Scientist: The target is the bacterial flagellar protein FlgN, or possibly one domain of it: MDQTSNNAITQLERMLLNILKEEFSFYQSLYILMDKQRDLIRYDKEESLLDLYAEIERCQRRIKESETRVTALQKKDARLFRLAAIHPEVRKLINSIATLIKKNMALAEDNNELLTNRHERIKNELDELRSSKKILQYMSEPEPTPQYVDGKS

The starting binder is a nanobody: QVQLQESGGGLVQAGGSLRLSCAASGTIFRIKEGGWYRQAPGKEREFVATITSGGSTNYADSVKGRFTISRDNAKNTVYLQMNSLKPEDTAVYYCAVNEGFGDAPYLTLDYWGQGTQVTVSS

Computed backbone of the complex, before any changes:
Amino acid sequence: MDQTSNNAITQLERMLLNILKEEFSFYQSLYILMDKQRDLIRYDKEESLLDLYAEIERCQRRIKESETRVTALQKKDARLFRLAAIHPEVRKLINSIATLIKKNMALAEDNNELLTNRHERIKNELDELRSSKKILQYMSEPEPTPQYVDGKS
Amino acid sequence: QVQLQESGGGLVQAGGSLRLSCAASGTIFRIKEGGWYRQAPGKEREFVATITSGGSTNYADSVKGRFTISRDNAKNTVYLQMNSLKPEDTAVYYCAVNEGFGDAPYLTLDYWGQGTQVTVSS
């Protein structure tokens, strides 16, 4: 392998490490935001949830930007990318990102389940309130006369 | 955590058949590539077969025409059908799986099974 090829591989390795370190930090931030989201759902903080959603979306966009940059490098020269991507530090960082993605996906699934359960609780409470109000409106039916004829009631 | 569980190994006479299965425990997002490797006593681990998500297969020359790799995406399972078995096929067979994530082809995780013994008697 000549000097020019070794320099190109090393340069790509450095570029990948820089981008991937930034991507890893965005996934760490996303985990923190989703952990905060879980708490806000549990304590019914609707207004805070809306603000947090915007932060999560911004974080996801920055992740997408990083992935687009790495994918573009891969498309530019797939062979050179493969050689750079087997470097131990690059491989270790990719593995760390992939592991964190699985943790984020699991937390996102848990949060979605909590949101669904919260929605069902609110719906049931509203249905019970409607039923109670309806019962109160139609509760006054005349009692049978023989049992309460004295009115002593 | 994901763990791979091989099954279907055992003792068989030469000329016989076995079907190995590799099932994942835990959540796997998508199997990008599945494969089988084997290691005979005192030898290095060697490649046997791989299958991609698109169904493309690759085989070691020593098993071509006798072994067939396949996958069931619904069950996250990879199979190895071994026909016309020879004493030379005696080894511990290991499953390997490459898990992929979304549209970022560089984001993958590798898993290995603990192995299953295949013994082919004369």

Where does it sit?

Colleague: Against the target's helices, mainly through CDR3. Numbering sequentially along each chain, binder residues Tyr106 and Leu107 meet a nonpolar patch that includes the target's Val70, Phe81, Ile94 and Ile97. Other CDR3 residues and CDR1 gather around the target's Ala98, Lys102 and Met105. Every structure and binding verdict here is computed rather than measured.

Scientist: The binder's Leu107 rests against the target's Ile97. Does Leu107Met push the predicted affinity up or down?

Colleague: Down, a long way. The mutant has no reliable pose, so its contacts are unknown. Methionine is also nonpolar, but longer and more flexible, which suggests that leucine's particular shape matters.

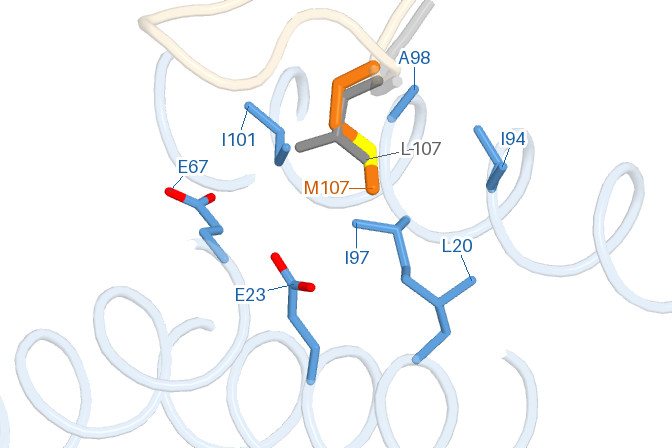
Leu107Met near the target's Ile94, Ile97 and Ile101, with the old side chain gray, the new one orange and target residues blue. In every panel, a dashed line is a polar contact in that particular model; the text goes by what most predictions agree on, which may be fewer bonds.

Scientist: Glu99 in CDR3 lies along the target's Lys102 and forms a salt bridge with it. Could Glu99Asp boost binding?

Colleague: No, predicted binding falls sharply, and no convincing complex emerges. Aspartate keeps the charge but is one carbon shorter, so it may struggle to reach the lysine.

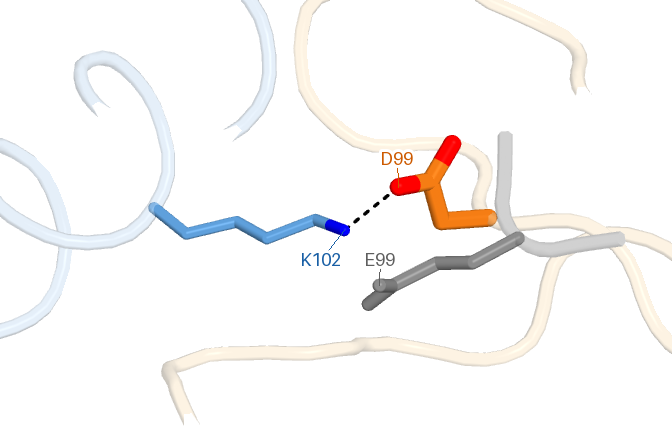
Glu99Asp beside the target's Lys102.

Scientist: The binder's Leu109 covers the target's Asn95 and Ala98. Would you expect Leu109Tyr to help it engage?

Colleague: No, it is expected to hinder engagement severely. The binder's placement becomes uncertain. Perhaps this spot suits a compact nonpolar side chain better than a long one with a polar tip.

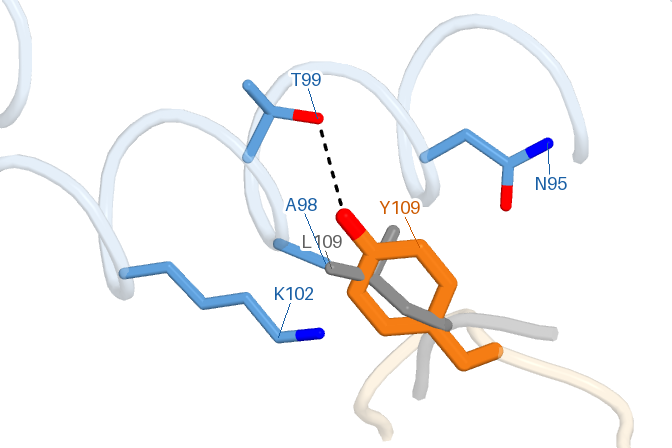
Leu109Tyr with the target's Asn95, Ala98, Thr99 and Lys102.

Scientist: Take Gly100Ser, Phe101Tyr and Thr108Ala together. In the binder, Gly100 has no steady contact, Phe101 leans on the target's Ala98 and Lys102, and Thr108 hydrogen-bonds to its Arg91. Which way does affinity move?

Colleague: Far down in the prediction, with no dependable pose. Serine restricts the backbone, tyrosine adds a hydroxyl and alanine removes one. This mutant can't tell us which matters.

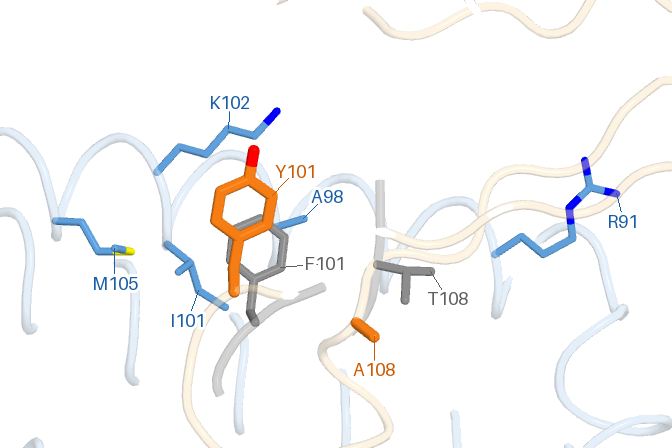
Phe101Tyr and Thr108Ala among the target's Arg91, Ala98, Ile101 and Lys102.

Scientist: The binder's Tyr106 touches the target's Leu20, Val70, Phe81 and Ile94, and hydrogen-bonds to Glu23. Could Tyr106Leu strengthen binding?

Colleague: No, it is predicted to weaken binding greatly. The mutant lacks a trustworthy pose. Tyrosine offers a ring to the nonpolar residues and a hydroxyl to the acid, and leucine probably can't fill that double role.

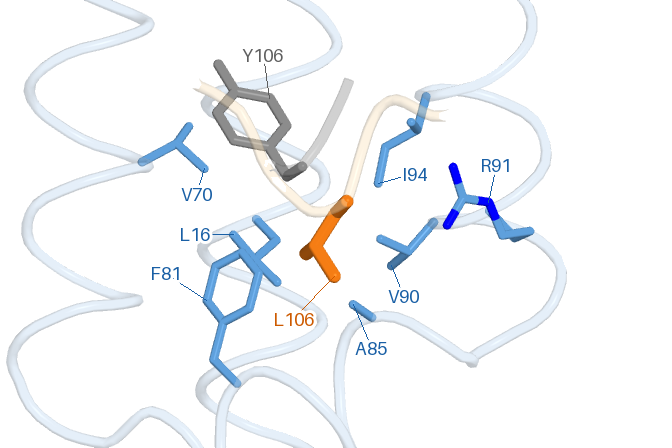
Tyr106Leu laid onto the earlier design's pose, near the target's Val70, Phe81 and Ile94.

Scientist: In CDR1, Thr27 hydrogen-bonds through the backbone to the target's Lys102. Should Thr27Trp help engagement?

Colleague: Yes, it is predicted to help, and this becomes the best design so far. The backbone bond survives, while Trp27 now lies against the target's Lys102 and Met105. Lysine's hydrocarbon stem and methionine's side chain both suit a broad ring, so the gain plausibly comes from covering more nonpolar surface.

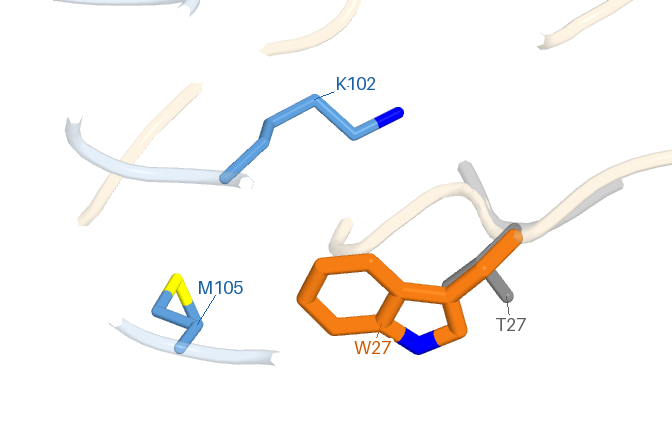
Thr27Trp with the target's Lys102 and Met105.

Scientist: With Trp27 in place, the binder's Leu107 touches the target's Ile97 and Ile101. Does Leu107Val raise or lower affinity?

Colleague: It lowers the predicted affinity steeply. Val107 keeps Ile97 but trades Ile101 for Ala98, and the neighbouring Tyr106 leaves the target's Ile94 and picks up Glu67. The shorter side chain seems to seat the loop differently. Since methionine also fares badly, being nonpolar is apparently insufficient.

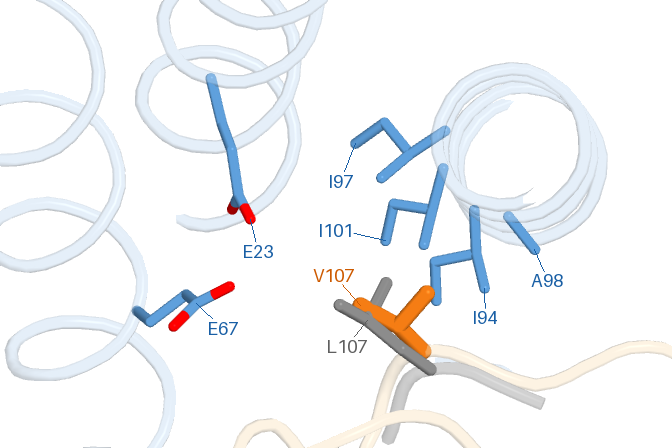
Leu107Val near the target's Ile94, Ile97, Ala98 and Ile101.

Scientist: Could Phe29Leu, Leu107Asn and Leu109Tyr together boost binding? Phe29 in CDR1 meets the target's Met105, Leu107 its Ile97 and Ile101, and Leu109 its Asn95 and Ala98.

Colleague: No, expected binding drops far below the best design so far, and the pose is unresolved. Leu109Tyr is already harmful alone in the starting design, and asparagine puts a polar group where leucine meets isoleucines. Both are suspects, but their shares, and that of Phe29Leu, can't be separated.

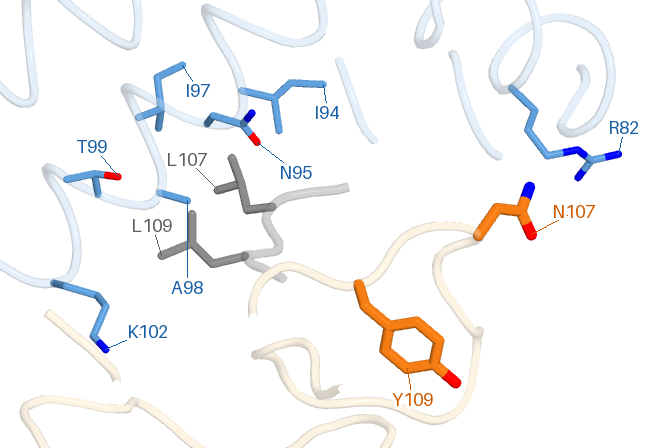
Leu107Asn and Leu109Tyr laid onto the earlier design's pose, near the target's Asn95, Ile97 and Ala98.

Scientist: Would Tyr106Trp, Thr108Ser and Tyr111Asp help as a set? Here Tyr106 bonds to the target's Glu23 and touches Val70, Phe81 and Ile94. Thr108 only grazes the target's Arg91, Ile94, Asn95 and Ala98, while Tyr111 hydrogen-bonds to its Lys102.

Colleague: No, as modelled they hinder engagement badly. No credible pose is left to inspect. Tryptophan is bulkier and lacks tyrosine's hydroxyl, serine drops a methyl, and aspartate has much less reach than tyrosine. Any of these could contribute.

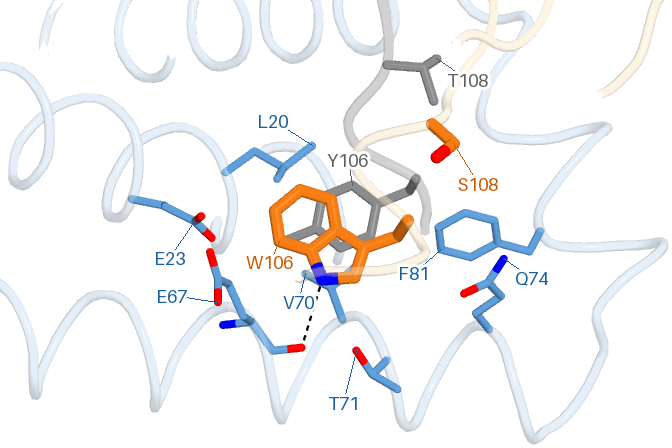
Tyr106Trp and Thr108Ser, shown with the target's Glu23, Val70 and Phe81.

Scientist: The binder's Pro105 just brushes the target's Thr71 and Gln74. What's your view of Pro105Ile, affinity up or down?

Colleague: Down, as modelled. Ile105 does make fuller contact with Gln74, yet the design is worse. Proline restricts the backbone, so its value may lie in shaping the loop just before Tyr106.

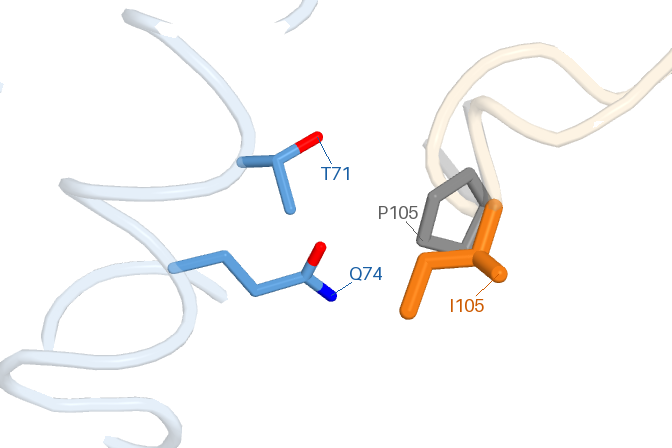
Pro105Ile beside the target's Thr71 and Gln74.

Scientist: Consider Phe29Ile, Asn98Lys and Ala104Val. The binder's Phe29 touches the target's Met105, its Asn98 has no consistent partner, and its Ala104 touches the target's Glu67. Could these boost binding?

Colleague: Yes, they are predicted to, and all three join Trp27 in the best design so far. Ile29 still meets Met105, Val104 still meets Glu67, and Lys98 finds no steady partner. Tyr106 even loses the target's Ile94. The branched side chains might fit more snugly, but the contacts don't explain the gain, and no edit can be credited alone.

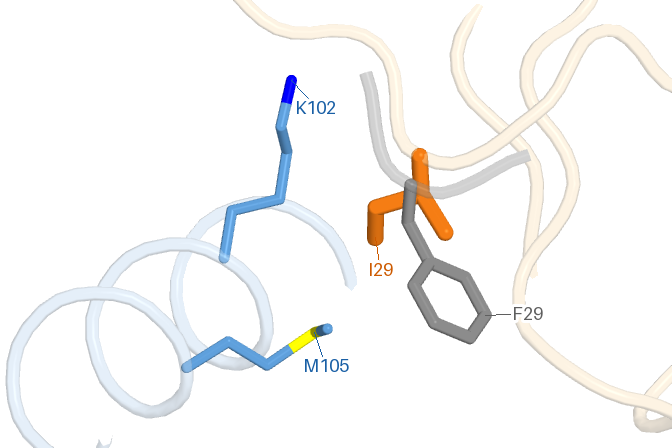
Phe29Ile near the target's Lys102 and Met105.

Scientist: In that design, the binder's Phe101 lies over the target's Ala98, Ile101 and Lys102. Would you expect Phe101Tyr by itself to help?

Colleague: No, it is expected to hinder engagement greatly. Tyr101 keeps the same partners, but the binder's Thr108 loses a hydrogen bond to the target's Arg91 that the best design so far has. The added hydroxyl may be awkward on this largely nonpolar surface and nudge the loop.

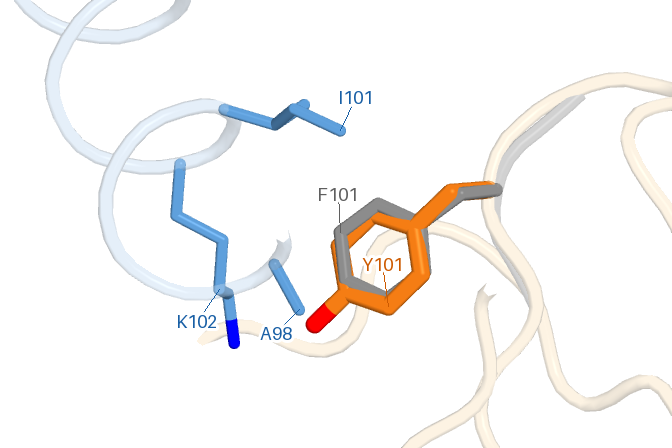
Phe101Tyr with the target's Ala98, Ile101 and Lys102.

Scientist: The binder's Leu107 now touches just the target's Ile97. Does Leu107Phe send affinity up or down?

Colleague: Far down, by the prediction, and the binder has no well-defined placement. The ring may be too bulky. With longer, shorter and aromatic replacements all faring poorly, I infer a close fit to leucine's shape.

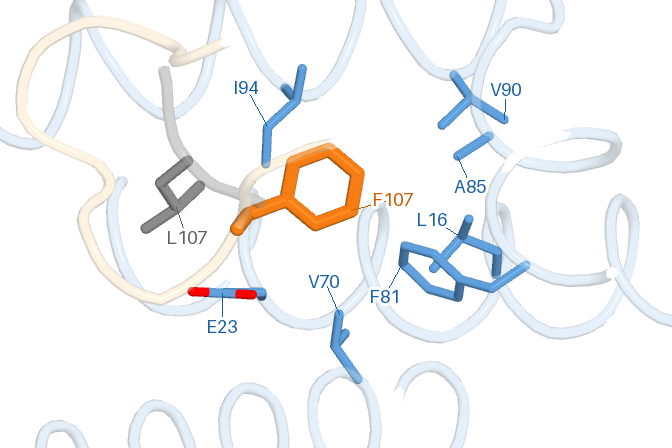
Leu107Phe, shown with the target's Val70, Phe81 and Ile94.

Scientist: Could Phe101Leu improve binding, where the binder's ring covers the target's Ala98, Ile101 and Lys102?

Colleague: No, it is predicted to reduce binding a great deal. Leu101 reaches the same residues, and Leu107 gains the target's Ile101, but Thr108 loses its bond to Arg91 and Leu109 loses Asn95. Tyrosine costs that Arg91 bond too, so phenylalanine's exact size and shape may position the rest of the loop.

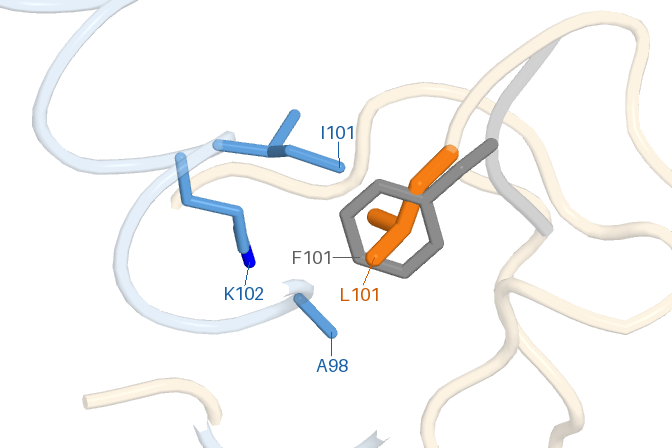
Phe101Leu against the target's Ala98, Ile101 and Lys102.

Scientist: The binder's Tyr106 currently bonds to the target's Glu23 and touches Val70 and Phe81. Would Tyr106Leu help engagement in this background?

Colleague: No, it is again predicted to hurt severely, with no reliable pose. The gains elsewhere apparently don't make up for losing the ring and hydroxyl.

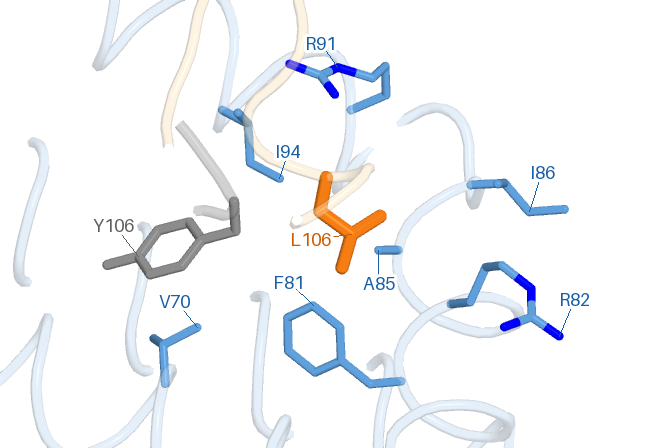
Tyr106Leu laid onto the earlier design's pose, near the target's Val70, Phe81 and Arg91.

Scientist: And Tyr106Asn, replacing that same tyrosine beside the target's Glu23, Val70 and Phe81? Up or down?

Colleague: Predicted affinity goes sharply down, and the complex is again uncertain. Asparagine can donate a hydrogen bond, but is probably too short to reach Glu23 and too polar for Val70 and Phe81. Neither it nor leucine stands in for tyrosine.

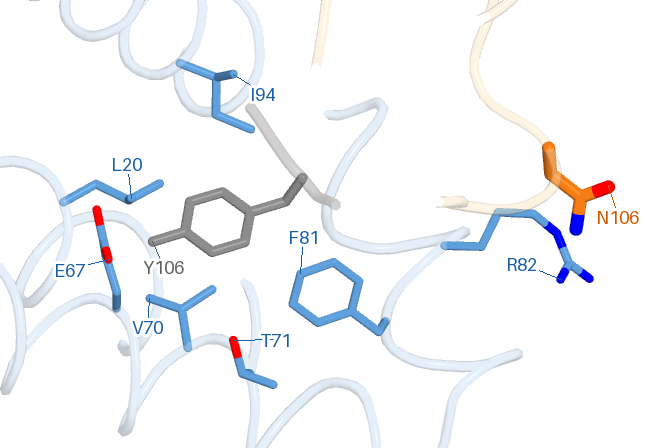
Tyr106Asn laid onto the earlier design's pose, near the target's Leu20, Val70 and Phe81.

Scientist: Could Leu109Arg boost binding, replacing the binder's leucine over the target's Asn95 and Ala98?

Colleague: No, the computed binding is weaker. Arg109 keeps Ala98 and hydrogen-bonds to the target's Thr99 and the backbone of Asn95. But its positive charge sits close to the target's Lys102, and the binder's Glu99 no longer nestles against that lysine. Repulsion may outweigh the new bonds. As with tyrosine, a long, polar-tipped side chain seems a poor substitute.

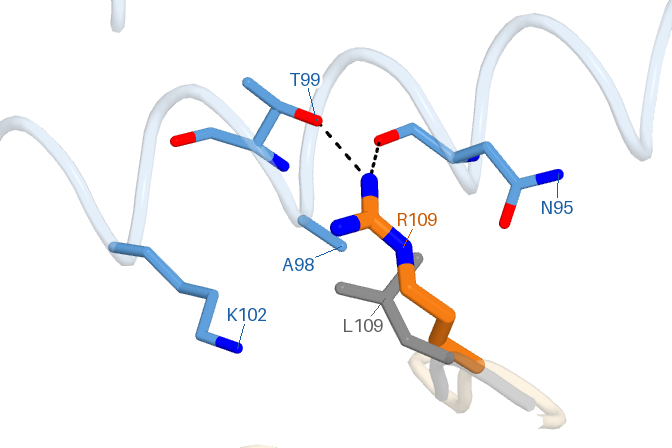
Leu109Arg with the target's Asn95, Ala98, Thr99 and Lys102.

Scientist: Which design comes out best overall?

Colleague: The one carrying Thr27Trp, Phe29Ile, Asn98Lys and Ala104Val. It is predicted to bind far better than the start, though its modelled interface is only moderately certain. Its sequence is: QVQLQESGGGLVQAGGSLRLSCAASGWIIRIKEGGWYRQAPGKEREFVATITSGGSTNYADSVKGRFTISRDNAKNTVYLQMNSLKPEDTAVYYCAVKEGFGDVPYLTLDYWGQGTQVTVSS

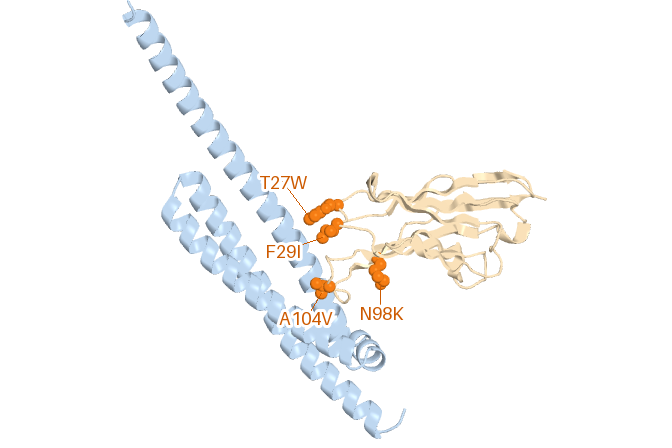
The whole final complex, with the target pale blue, the binder pale orange and side chains that differ from the start as orange spheres.

Scientist: So what does this target want from a binder?

Colleague: The predictions favor keeping the core of CDR3. That means tyrosine at 106, with its ring against the target's Val70 and Phe81 and its hydroxyl at Glu23, and leucine at 107 against Ile97. They favor phenylalanine at 101 over Ala98, Ile101 and Lys102, compact nonpolar leucine at 109 over Asn95 and Ala98, and glutamate at 99 to reach Lys102. Proline at 105 seems to support the loop. Thr108 bonds to the target's Arg91, though it is never changed alone.

The clearest predicted gain from a single edit is in CDR1, where tryptophan at 27 covers the target's Lys102 and Met105. The binder's Ile29, Lys98 and Val104 are favored only as a group.

The predictions argue against shortening the acid at 99, reshaping the side chains at 101, 106 or 107, and placing a large ring or a positive charge at 109. Even conservative swaps in that core can be costly, and extra contacts alone don't make a better design.